The starting design is a 70-residue minibinder that lies against its target, the glucose-specific phosphotransferase enzyme IIA component from Bacillota, mainly through three strands. All structures and binding effects described here are computed, not measured.

Target sequence: MLKKLFGKKQVEPETLVAPMNGTAVAIEEVPDPTFGEKMIGDGLAIQPTEGKVVAPIGGKVVQVFPTKHAFGIETENGAELLVHIGLETVAMNGEGFTAHVQEGDKVKAGDMLIEFDLELVKEKASNTITPIVVTNHDQFTIEKIAEGTVVANESPFLKLTKK

Starting design: RRRRLRALRLIRRARDPDGRMNTFTVYQLEPGERLKHILRRLPDGRERFYEAQLRSEAELDAFIEEIARR

Backbone model:
Amino acid sequence: MLKKLFGKKQVEPETLVAPMNGTAVAIEEVPDPTFGEKMIGDGLAIQPTEGKVVAPIGGKVVQVFPTKHAFGIETENGAELLVHIGLETVAMNGEGFTAHVQEGDKVKAGDMLIEFDLELVKEKASNTITPIVVTNHDQFTIEKIAEGTVVANESPFLKLTKK
Amino acid sequence: RRRRLRALRLIRRARDPDGRMNTFTVYQLEPGERLKHILRRLPDGRERFYEAQLRSEAELDAFIEEIARR
């Protein structure tokens, strides 16, 4: 007699790749408490070594900030991703940031989204550390895959399973 | 003394262009903090994030009204 192993259908998990080259660190290491204490969401951060940001997974660009230092992607399963380049970078008023996408665009993993001047961010912002969080994290199980050095569009980063 | 997130949370509500109420959770760590982190809960449960340096409650309220129209 066959039995159902899980009782209910599950949506297939979504695996993000790293959106930047750098070093993956725990979100708790982000010195801004709104990120580090998970007030905004849960995920990981990257300390970047290059000023290129690619899509970590396919989805829809739901926000590109006017200052282009942060953007949001909605995944196919409804995860709301936020990538926030550096800390307090809104105060740079867009200097050093170039967006290659706009709100409403559909993207796939590896598509170029933002280029930024890493040296300028080091000079003018409080930190280059880049939180990558799921803002609706209460709706997902988040597996934090990445540790240490990550390569954009190659290194597995987060695995999201809809609850 | 430990600060609690709830003590530093502000809730605002504003109508979108379709007339539907949206809820905005505003995070600040200290009274008078200019940097605001704002999570918008859309009527369908989706979330959007906003960030601004705002000098007063009046500027916050104007910003909330402005982003609600987006």

On the binder's fourth strand, Phe49 rests against target Ile40, Phe65 and Leu82, and Glu51 hydrogen-bonds to target His69 and His84. Binder Glu47 meets target Thr135 and Asn136, while binder Arg48 pairs with target Glu80. From the second and third strands and the loop between them, binder Tyr27, Leu29, His37 and Leu39 cover parts of the target's stretch from Pro33 to Ile40.

## Variant 1: E51R

E51R likely makes the binder far looser than the starting design. The binder's glutamate hydrogen-bonds to both target histidines, whereas the arginine variant has no reliable placement. A longer, positive side chain probably fits poorly between them.

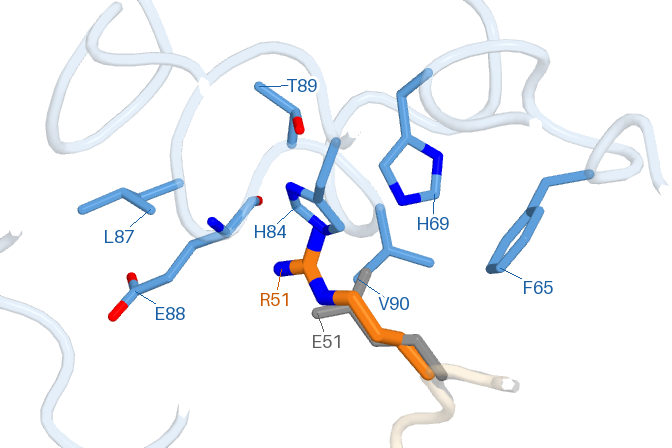
E51R overlaid on the earlier design's pose, with the old side chain gray, the new one orange, and target residues including His69, His84 and Val90 blue. Throughout, dashed lines are the polar contacts of just the one model drawn; the text goes by what most predictions agree on, which may be fewer bonds.

## Variant 2: F49Y

The predicted effect of F49Y is neutral for binding. Binder Tyr49 keeps the ring's hydrophobic contacts and the backbone hydrogen bond to target Gln63, and also reaches target His84. Binder Arg48 gains a salt bridge to target Glu74. These additions bring no clear benefit, and the starting design remains the current lead.

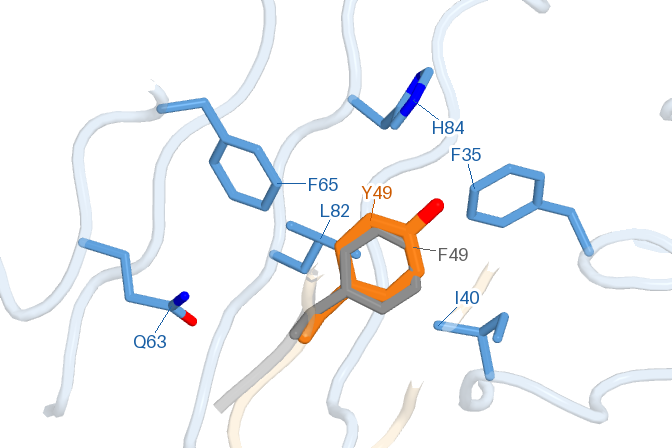
F49Y beside target Ile40, Phe65, Leu82 and His84.

## Variant 3: E51Y

E51Y is predicted to destabilize the complex greatly. No dependable binding arrangement emerges, suggesting that a bulky ring cannot take the glutamate's place at target His69 and His84.

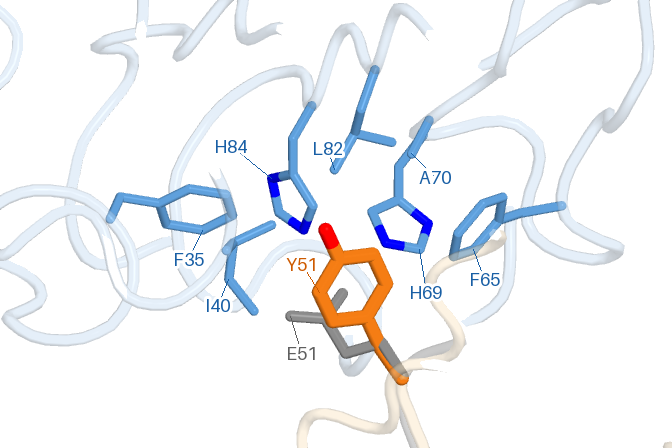
E51Y overlaid on the earlier pose, near target Phe65, His69 and His84.

## Variant 4: L29R and F49Y

After L29R and F49Y, the modelled interface is plausibly more stable. Binder Leu29 touches only target Pro33; arginine keeps that contact and adds salt bridges to target Asp32 and Glu88. Binder Tyr49 again reaches target His84. Since F49Y alone is neutral, the gain probably comes from placing a positive loop residue beside two acids. Both substitutions enter the current lead.

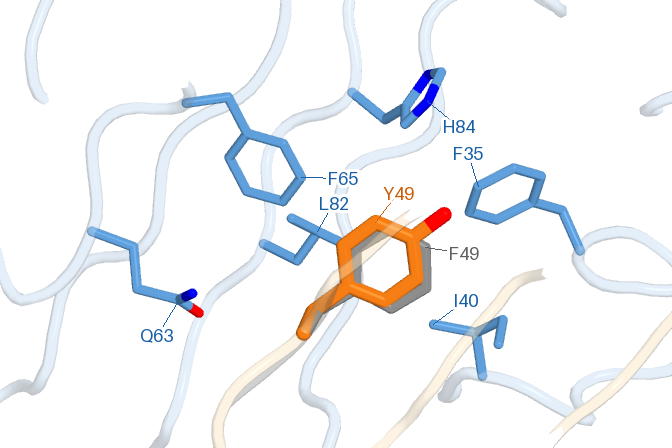
F49Y among target Phe35, Ile40, Phe65, Leu82 and His84.

## Variant 5: A7M

With A7M, predicted affinity is maintained. This binder loop residue trades contact with target Met39 for target Pro33 and Thr34. Elsewhere, binder Arg46 gains a salt bridge to target Glu74, while binder His37 loses its hydrogen bond to target Thr34. The changes may cancel, and alanine stays.

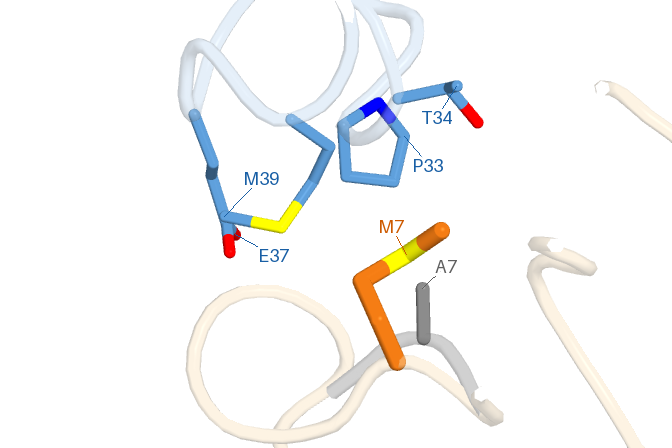
A7M near target Pro33, Thr34 and Met39.

## Variant 6: E47Q and E51A

E47Q with E51A is expected to leave binding neither tighter nor looser than in the current lead. Binder Ala51 loses both histidine hydrogen bonds and touches only target Val90. Binder Gln47 gives up target Asn136 but makes hydrogen bonds, involving backbone atoms, with target Glu80 and Thr135. One substitution may offset the other, but an acid at binder position 51 appears not to be indispensable. Neither is kept.

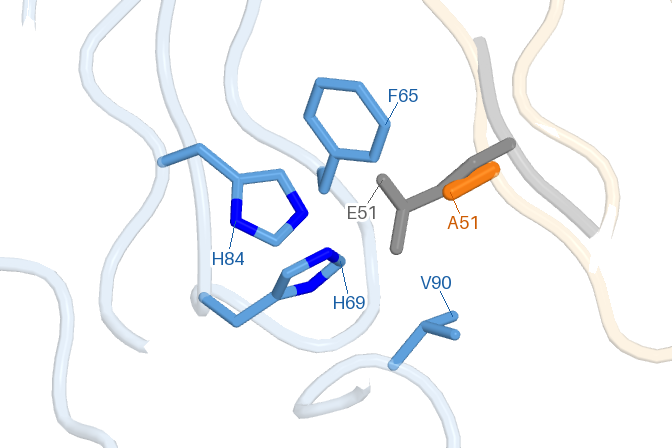
E51A facing target His69, His84 and Val90.

## Variant 7: E51K

The computed effect of E51K is strongly unfavorable for binding. The variant cannot be placed with confidence. As with arginine, a long, positive side chain seems ill suited to the target histidines that glutamate engages.

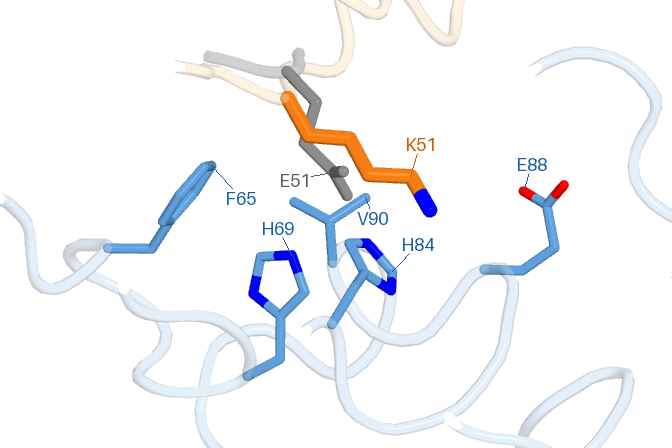
E51K near target His69, His84 and Glu88.

## Variant 8: Y49D

Y49D severely destabilizes the predicted complex, leaving no trustworthy pose. Binder Tyr49 covers target Ile40, Phe65, Leu82 and His84. Aspartate presumably forfeits that packing and brings a charge onto a largely hydrophobic patch.

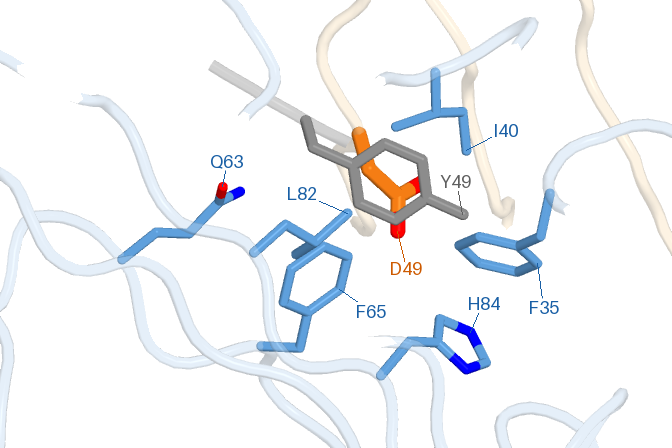
Y49D beside target Ile40, Phe65 and Leu82.

## Variant 9: R34P and E51D

After R34P and E51D, the modelled interface is plausibly less stable. Binder Asp51 retains both histidine hydrogen bonds, and binder position 34 has no lasting target contact before or after. Binder Arg29 loses its salt bridge to target Asp32, although binder Lys36 and His37 gain polar contacts. Proline may reshape the loop, but this pair does not separate the causes. Neither substitution is adopted here.

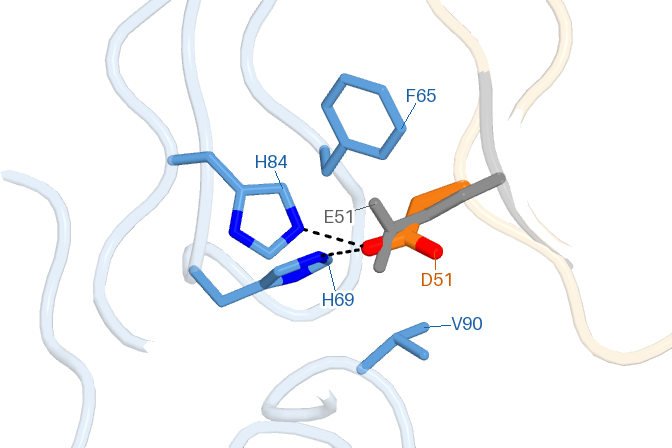
E51D with target Phe65, His69, His84 and Val90.

## Variant 10: E47R

With E47R, predicted affinity improves. In the current lead, binder Glu47 merely touches target Asn136. Arginine keeps that contact, hydrogen-bonds to the backbone of target Thr135 and forms a salt bridge with target Asp138. Reversing the charge near that acid probably explains the gain, and E47R is carried forward.

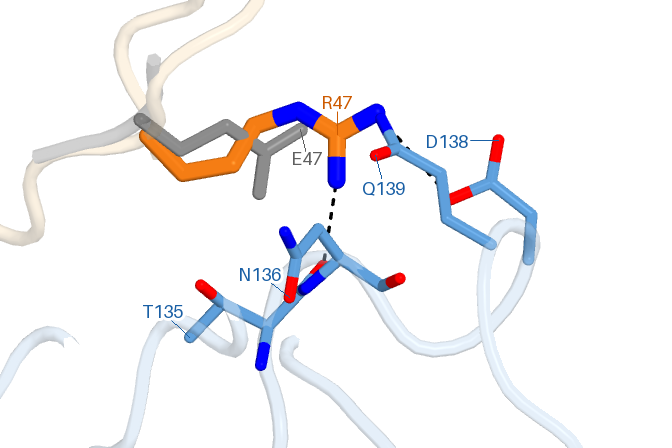
E47R beside target Thr135, Asn136 and Asp138.

## Variant 11: L39P

L39P is predicted to make the binder much looser than the current lead. Binder Leu39 leans on target Thr135, and the proline variant finds no convincing pose. Proline lacks a backbone amide hydrogen, so it may disrupt the binder's third strand as well as that contact.

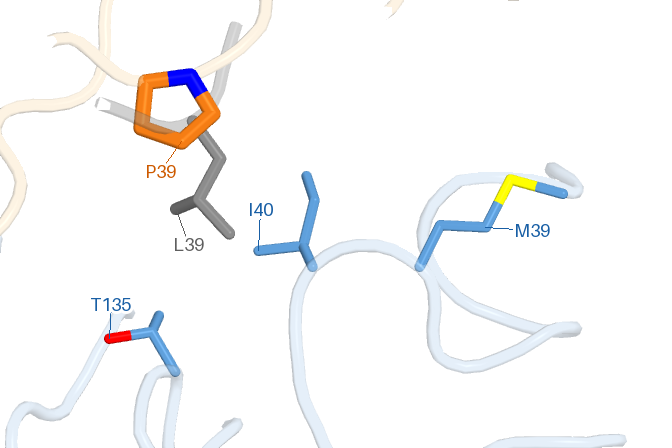
L39P near target Met39, Ile40 and Thr135.

## Variant 12: L39Y and E51Y

The expected effect of L39Y with E51Y is highly unfavorable for binding. The original residues meet target Thr135 and the histidine pair, respectively, but the new contacts are too uncertain to read. E51Y is damaging alone in an earlier background, so this says little about tyrosine at binder position 39.

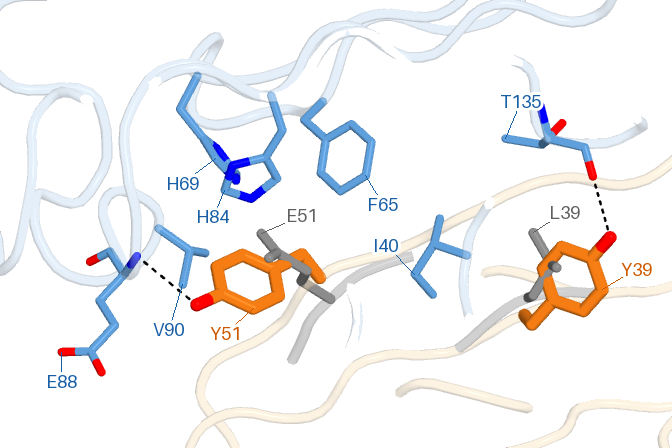
L39Y and E51Y with target Ile40, His69, His84 and Thr135.

## Variant 13: L35K and R46K

Together, L35K and R46K destabilize the computed complex. Binder Lys35 adds a salt bridge to target Glu88, which leucine only touches. Binder Lys46 pairs with target Glu74, where arginine just grazes target Glu74 and Glu80. These apparently helpful contacts do not explain the loss, and the current lead stands.

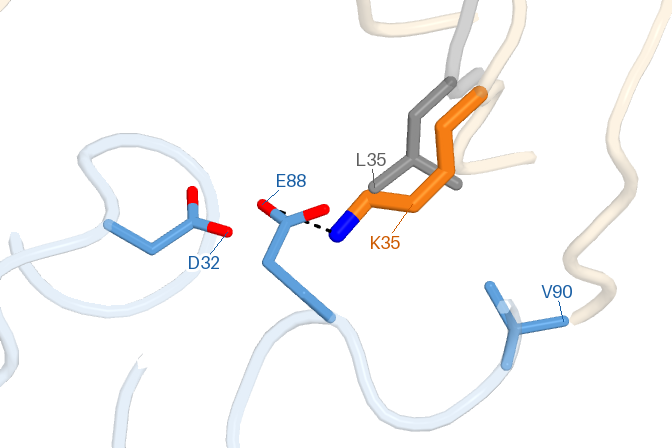
L35K near target Asp32, Glu88 and Val90.

## Variant 14: E51D

After E51D alone, the predicted interface is plausibly more stable. Binder Asp51 keeps both histidine hydrogen bonds and the contact with target Val90, while its packing shifts from target His84 to His69. Binder His37, Tyr49 and Gln53 gain contacts with target Asp32, Phe35 and Ala91, respectively, though binder Leu5 leaves target Pro33. The shorter acid may let the strands settle closer.

E51D joins the current lead. This casts suspicion on R34P in variant 9, although that variant also lacks binder Arg47.

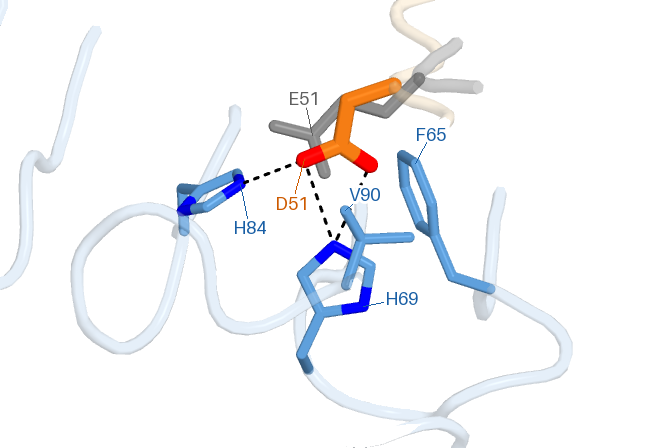
E51D beside target His69, His84 and Val90.

## Variant 15: R46M and D51H

With R46M and D51H, predicted affinity worsens sharply, and no reliable pose remains. The substitutions replace binder Arg46, which touches target Glu80, and the acid bonded to the target histidines. Histidine's bulk would fit the earlier trouble at binder position 51, but methionine may contribute too.

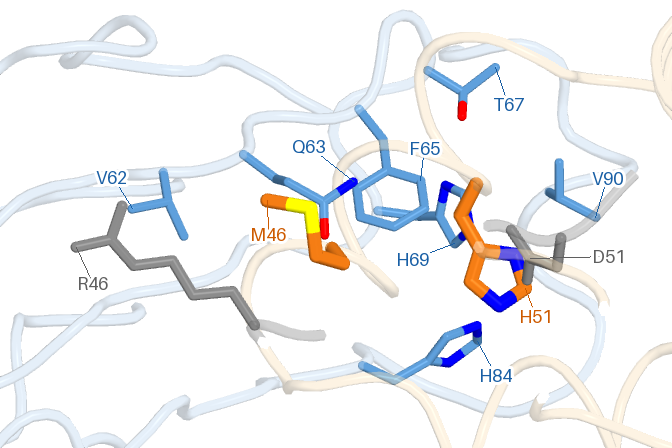
R46M and D51H overlaid on the earlier pose, with target Val62, Gln63, His69 and His84.

## Variant 16: R29P

R29P is expected to make the binder far looser than the current lead. Proline still touches target Pro33 but loses the arginine's contact with target Asp32 and salt bridge to target Glu88. Binder Lys36 picks up that salt bridge without rescuing the result. Both the lost charge and a stiffer loop may matter.

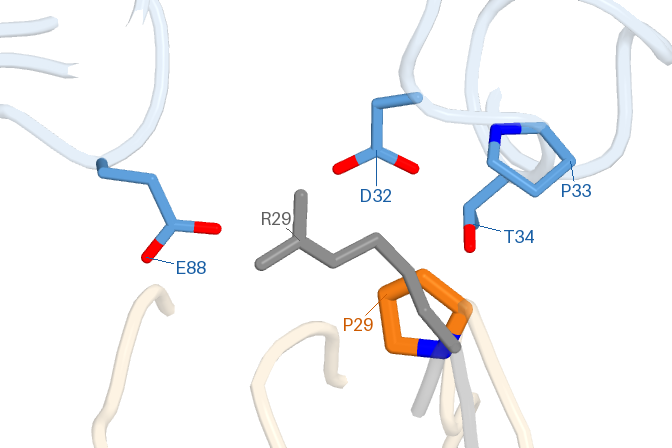
R29P beside target Asp32, Pro33 and Glu88.

## The final design and what the target favors

The best design is variant 14, which carries L29R, E47R, F49Y and E51D. It is predicted to bind far better than the start, with a confidently modelled interface.

Final design: RRRRLRALRLIRRARDPDGRMNTFTVYQREPGERLKHILRRLPDGRRRYYDAQLRSEAELDAFIEEIARR

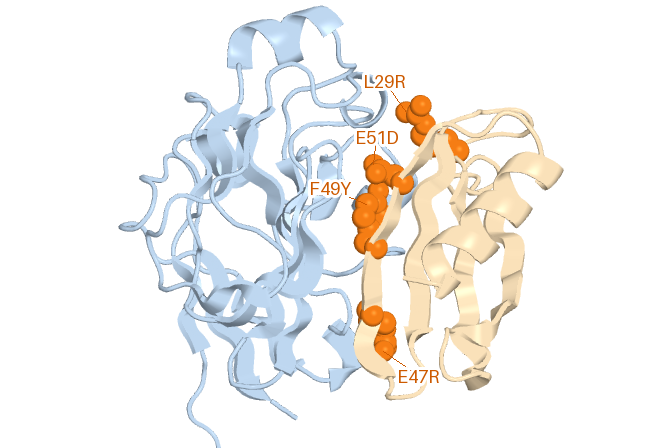
The whole final complex, with the target pale blue, the binder pale orange and the side chains that differ from the start as orange spheres.

The predictions favor an interface built around the binder's fourth strand. Binder position 49 suits an aromatic ring, phenylalanine or tyrosine, over target Ile40, Phe65 and Leu82. Binder position 51 does best with a short acid facing target His69 and His84. On either side, arginine is favored at binder position 29, near target Asp32 and Glu88, and at binder position 47, near target Asp138.

The predictions disfavor bulky or positive side chains at binder position 51, aspartate at 49, and proline at 29 or 39. They also favor leaving binder Leu35 and Arg46 in place over changing both to lysine, despite the extra salt bridges those lysines form.